Engineer: The target is pyrroline-5-carboxylate reductase: MKATLSQAISTKLFVSILAGTTLEVLKQVGSVADLITLQCKIQFGKLCEVITGARVIRVMANTPMLVGAGVSVYAGGHNATSEDLTMVGSLLSVVGISEMVPEYLINAAGALAGCGPAFVYIIIEALSDGAVKMGLPRAMATQFSAQTVLGAAKMVLQTGKHPAQLKDEVCSAGGSTITGVHAMECGGVRNALMNAVEAAAIRSAELCPKK

The starting antibody Fv, numbered sequentially along each chain, is: VH: QVQLVQSGAEVKKPGASVKVSCKASGYTYTSYFISWVRQAPGQGLEWMGVIASDGKASYAQKLQGRVTMTTDTSTSTAYMELRSLRSDDTAVYYCARYRNGGLDVWGQGTTVTVSS VL: DIQMTQSPSSLSASVGDRVTITCRASEDILMVLSWYQQKPGKAPKLLIYAANRLQTGVPSRFSGSGSGTDFTLTISSLQPEDFATYYCQQFLRSHTFGQGTKLEIK

Analyst: All structures and binding effects here are computed predictions, not experimental measurements.

Engineer: What's the predicted effect of VL Leu30→Phe on binding?

Analyst: Positive. In CDR-L1, leucine only grazes the target's Leu91, while phenylalanine brushes its Val29 as well. A larger nonpolar side chain may suit this hydrophobic patch, but the contacts are faint and hydrogen bonds to target Glu99 and Gln158 disappear elsewhere, so the explanation is tentative. This mutant becomes the baseline.

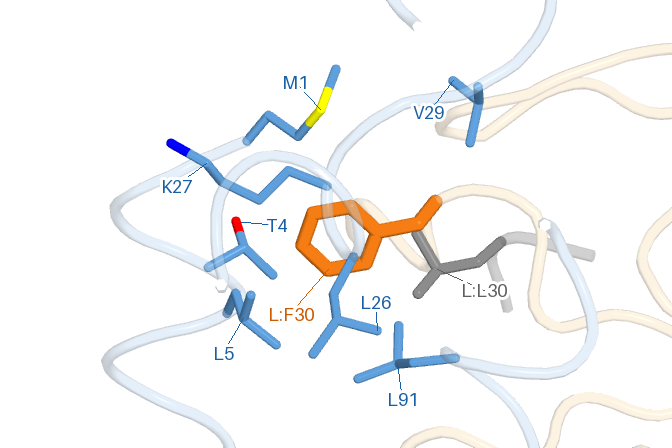
VL Leu30→Phe near target Val29 and Leu91, with the old side chain gray, the new one orange and target residues blue. Only one of the repeated predictions is pictured each time, with dashes for its possible hydrogen bonds; the text follows the consensus of the predictions, so the two can differ.

Engineer: Is binding lost with VL Met31→Ile?

Analyst: Yes, predicted binding declines sharply. Both side chains rest against target Val94, but with isoleucine, neighboring VL Val32 loses its packing on target Ser90 and Leu91. Perhaps a branched side chain crowds CDR-L1 where flexible methionine fits. Methionine stays.

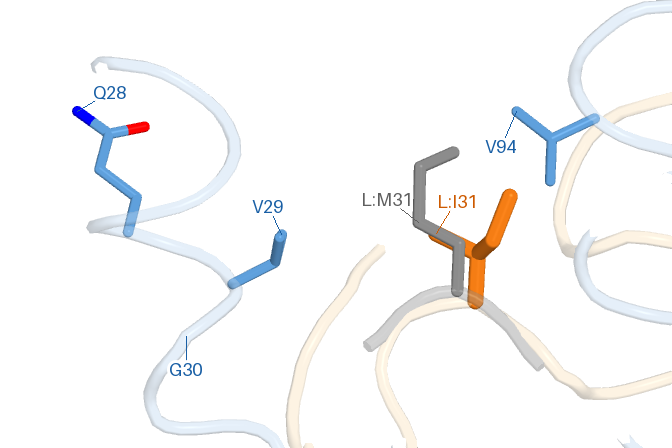
VL Met31→Ile with target Gln28, Val29, Gly30 and Val94.

Engineer: Can you tell me if VH Asn100→Gln / VL Ala50→Ile makes a weaker binder?

Analyst: Not weaker; stronger, in fact, by the prediction. In CDR-H3, asparagine hydrogen-bonds to Ser98 on a target strand, whereas the longer glutamine lies against target Ile97 and bonds to Glu99. In CDR-L2, isoleucine extends alanine's contact with target Val94 to Ser93. Either could help, and both enter the baseline.

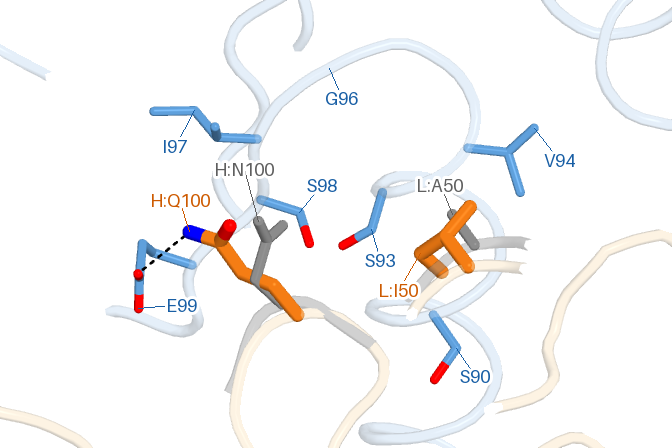
VH Asn100→Gln / VL Ala50→Ile with target Ser93, Val94, Ile97, Ser98 and Glu99.

Engineer: Hypothetically, would VH Arg99→Asn make binding worse or better?

Analyst: Much worse, as modelled. This CDR-H3 arginine forms a salt bridge with the target's Glu99. Short, neutral asparagine finds no lasting contact, and VH Gln100 also loses its bond to that glutamate. The acid appears to need a long, positively charged partner, so arginine remains.

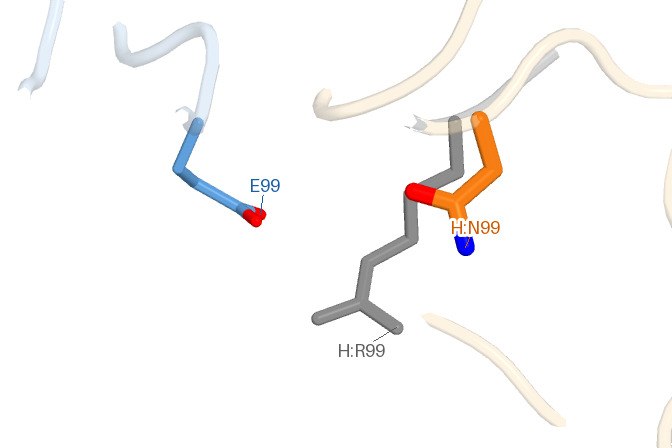
VH Arg99→Asn with target Glu99.

Engineer: Does VH Tyr32→Trp / VH Gly101→Ile weaken binding?

Analyst: Yes, it's predicted to be weaker. Either aromatic at VH 32 only skims target Met100. Isoleucine presses on target Ser90 and Ser93, which glycine hardly reaches, but VH Tyr98 loses its hydrogen bond to the target's Thr86 backbone, and VH Gln100 its bond to Glu99. Added bulk may displace CDR-H3, though the two changes can't be separated. Neither is kept.

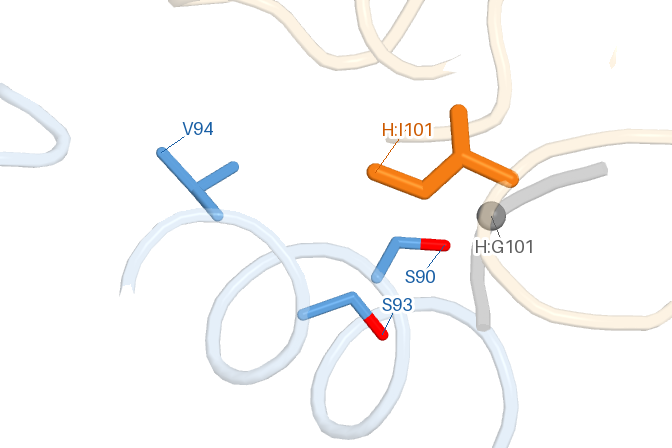
VH Gly101→Ile with target Ser90, Ser93 and Val94.

Engineer: Is VH Ala57→Pro / VL Ile50→Ala predicted to improve on the baseline?

Analyst: Yes, an improvement. Returning to alanine gives up the contact with target Ser93 but keeps Val94. Proline, like the alanine it replaces, is only marginally in touch with target Ser82, yet nearby VH Ala52 now packs against that serine and bonds to it through its backbone. Proline may steady CDR-H2, though the credit belongs to the pair. Both carry forward.

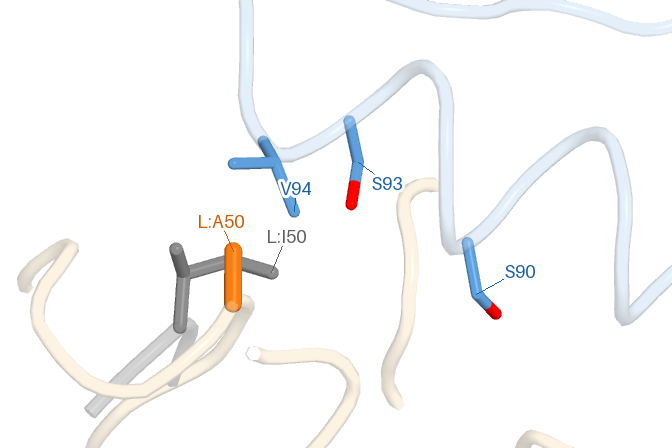
VL Ile50→Ala with target Ser90, Ser93 and Val94.

Engineer: What's the expected effect of VH Gly55→Asn / VL Asn52→Ser?

Analyst: Neutral. Where glycine makes only glancing contacts, asparagine bonds to the target backbone at Gly77 and Ala80 and leans on Leu85. However, VH Lys56 loses its backbone bond to target Ala80, and VH Ala52 its packing on Ser82, so gains and losses in CDR-H2 may cancel. VL 52 has no stable contact either way. The baseline stands.

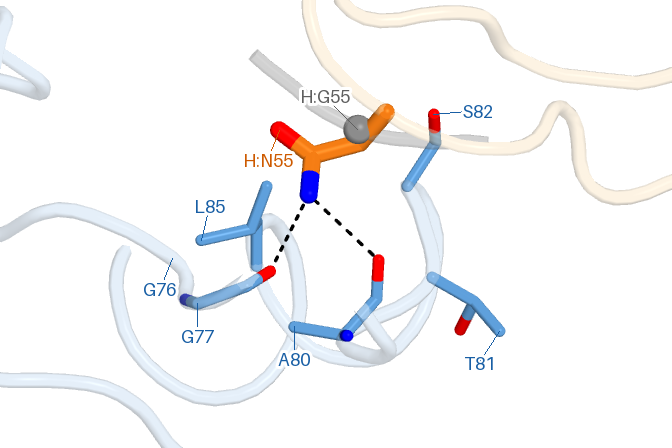
VH Gly55→Asn with target Gly77, Ala80, Ser82 and Leu85.

Engineer: Is binding lost with VH Gln100→Asn / VL Phe91→Leu?

Analyst: No, it's predicted to be preserved. Glutamine here bonds to the target's Gly96 backbone and packs against Ile97, while asparagine bonds to Ser98 instead. Either amide seems able to pair with this strand. In CDR-L3, leucine and phenylalanine alike just graze target Thr86, Met87 and Ser90. Neither change is adopted.

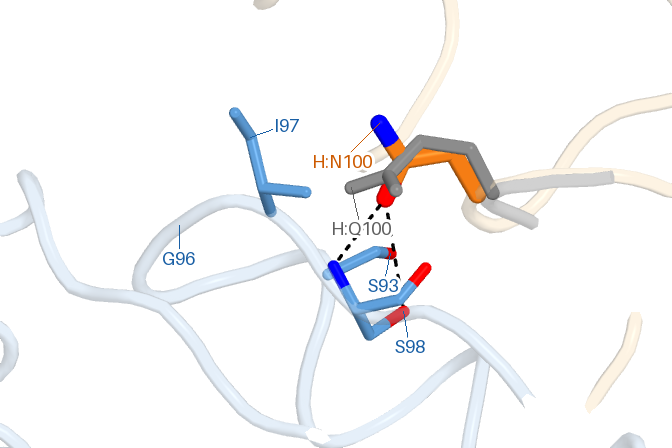
VH Gln100→Asn with target Gly96, Ile97 and Ser98.

Engineer: I wonder whether VH Phe33→Tyr / VL Arg93→Trp makes a weaker binder.

Analyst: Yes, a weaker binder in the model. The CDR-H1 phenylalanine sits against target Tyr74, Leu85, Thr86 and Met100. Tyrosine keeps most of that packing and adds hydrogen bonds to target Tyr74 and the Leu85 backbone. VL 93 stays peripheral with either residue. The contacts don't readily explain the decline; burying a hydroxyl might cost more than its bonds repay, or tryptophan might be responsible. Both are dropped.

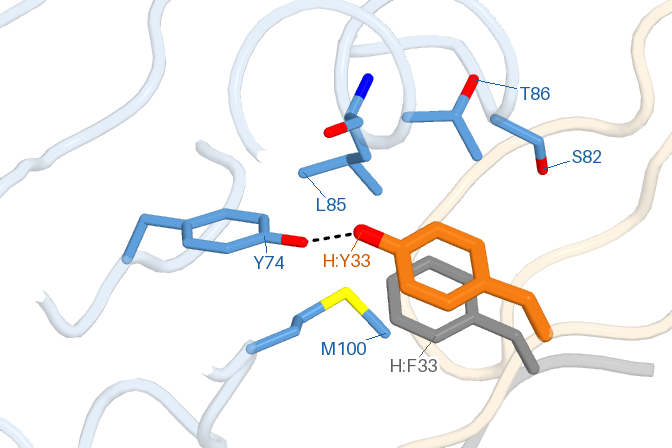
VH Phe33→Tyr with target Tyr74, Leu85, Thr86 and Met100.

Engineer: Would VL Arg93→Thr alone be worse or better?

Analyst: Neither, according to the prediction. Arginine brushes target Leu35 and Glu83 without forming a salt bridge, and threonine brushes only Glu83. Positive charge seems to add little at this edge of CDR-L3. The baseline keeps arginine.

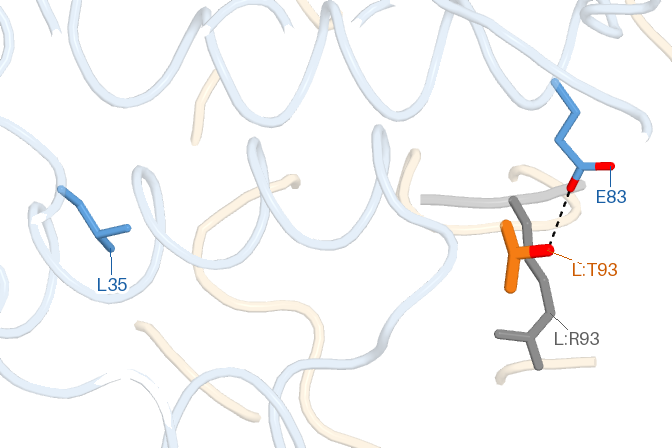
VL Arg93→Thr with target Leu35 and Glu83.

Engineer: Does VL Ala50→Trp make this a weaker binder?

Analyst: Yes, far weaker, as computed. Tryptophan keeps alanine's contact with target Val94 and adds Ser90, but VL Met31 comes off that same valine and VL Val32 off that serine. The site accommodates alanine or isoleucine, so the big ring probably pushes its neighbors from the target helix. Alanine stays.

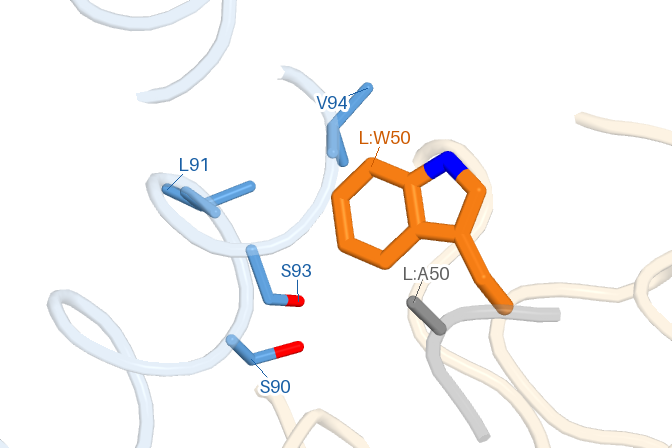
VL Ala50→Trp with target Ser90, Leu91, Ser93 and Val94.

Engineer: Is VH Tyr98→Val predicted to be an improvement?

Analyst: No, a large step backward. This CDR-H3 tyrosine lies against target Thr86 and hydrogen-bonds to Ser90 and to the backbone of both. With valine, the complex can't be modelled reliably, so its contacts are unknown. Valine has neither the reach nor the hydroxyl, and presumably removes an anchor. Tyrosine is retained.

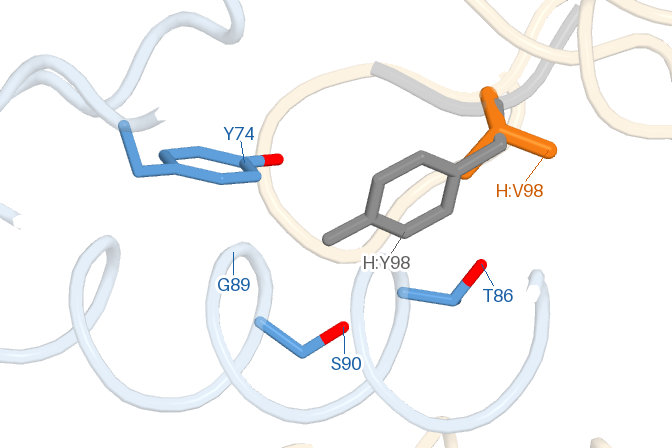
VH Tyr98→Val with target Tyr74, Thr86, Gly89 and Ser90.

Engineer: What's the modelled effect of VH Phe33→Ile / VL Phe91→Trp?

Analyst: Positive. Isoleucine gives up target Tyr74 and Leu85 but holds Thr86 and Met100. Tryptophan settles against target Thr86 and Ser90, which phenylalanine only grazes. Meanwhile VH Ser31 gains a hydrogen bond to the target's Met100 backbone and contact with Pro102. Less bulk on one side and more on the other may seat the helix better, but neither change is tested alone. Both join the baseline.

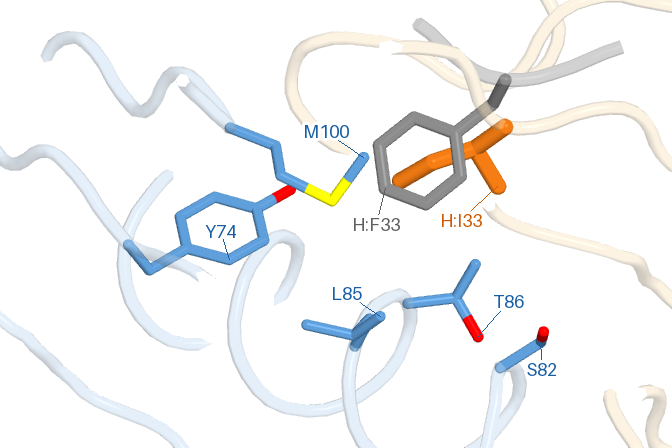
VH Phe33→Ile with target Tyr74, Leu85, Thr86 and Met100.

Engineer: Is binding lost with VH Arg99→Leu / VL Val32→Leu?

Analyst: Yes, it's expected to decline. Leucine at VH 99 touches target Glu99 but cannot replace the salt bridge. At VL 32, leucine covers target Ser90 and Leu91 just as valine does. Elsewhere, VH Ser31 and VL Arg53 lose bonds to the target backbone at Met100 and Ser93. Given the asparagine result at VH 99, the missing charge is the likelier cause, though the VL change may contribute. Neither is kept.

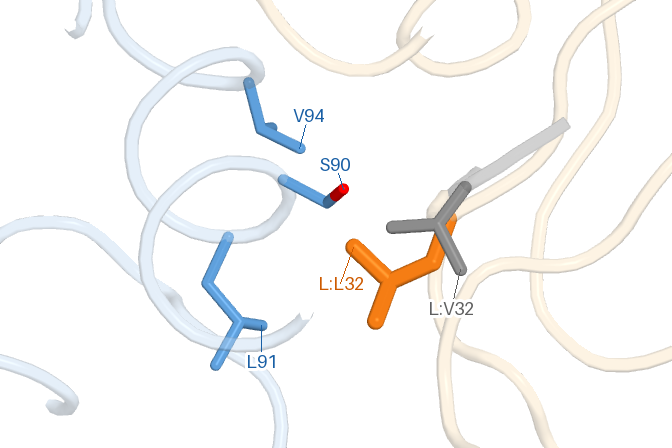
VL Val32→Leu with target Ser90, Leu91 and Val94.

Engineer: Which design comes out best overall?

Analyst: The one carrying VH Phe33→Ile / VH Ala57→Pro / VH Asn100→Gln / VL Leu30→Phe / VL Phe91→Trp. It is predicted to bind far better than the start, with a confidently modelled interface.

Its sequence is: VH: QVQLVQSGAEVKKPGASVKVSCKASGYTYTSYIISWVRQAPGQGLEWMGVIASDGKPSYAQKLQGRVTMTTDTSTSTAYMELRSLRSDDTAVYYCARYRQGGLDVWGQGTTVTVSS VL: DIQMTQSPSSLSASVGDRVTITCRASEDIFMVLSWYQQKPGKAPKLLIYAANRLQTGVPSRFSGSGSGTDFTLTISSLQPEDFATYYCQQWLRSHTFGQGTKLEIK

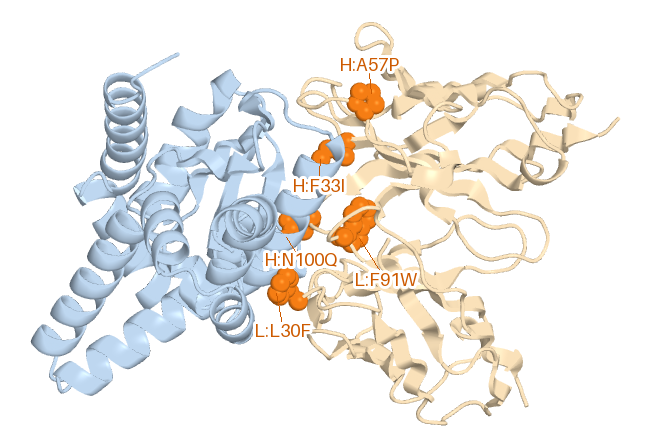
The final complex, with the target pale blue, the binder pale orange and side chains that differ from the start as orange spheres.

Engineer: So what does this target want from a binder?

Analyst: The predictions favor gripping its helix from Ser82 to Val94 and the strand that follows. The clearest needs are tyrosine at VH 98, bonding to the helix at Thr86 and Ser90, and arginine at VH 99, pairing with target Glu99. An amide at VH 100 suits the strand's backbone.

Around these, they favor well-sized nonpolar side chains: phenylalanine at VL 30, flexible methionine at VL 31 and a small residue at VL 50, the last two against target Val94. Isoleucine at VH 33 is favored together with tryptophan at VL 91, both meeting target Thr86. Proline at VH 57, introduced with the return to VL Ala50, accompanies a closer fit of CDR-H2 to target Ser82.

They disfavor removing the tyrosine or the arginine's charge, isoleucine at VL 31, tryptophan at VL 50 and, less certainly, bulk at VH 101. Extra hydrogen bonds or packing offer no assurance of better predicted binding, especially when neighboring residues lose their own hold.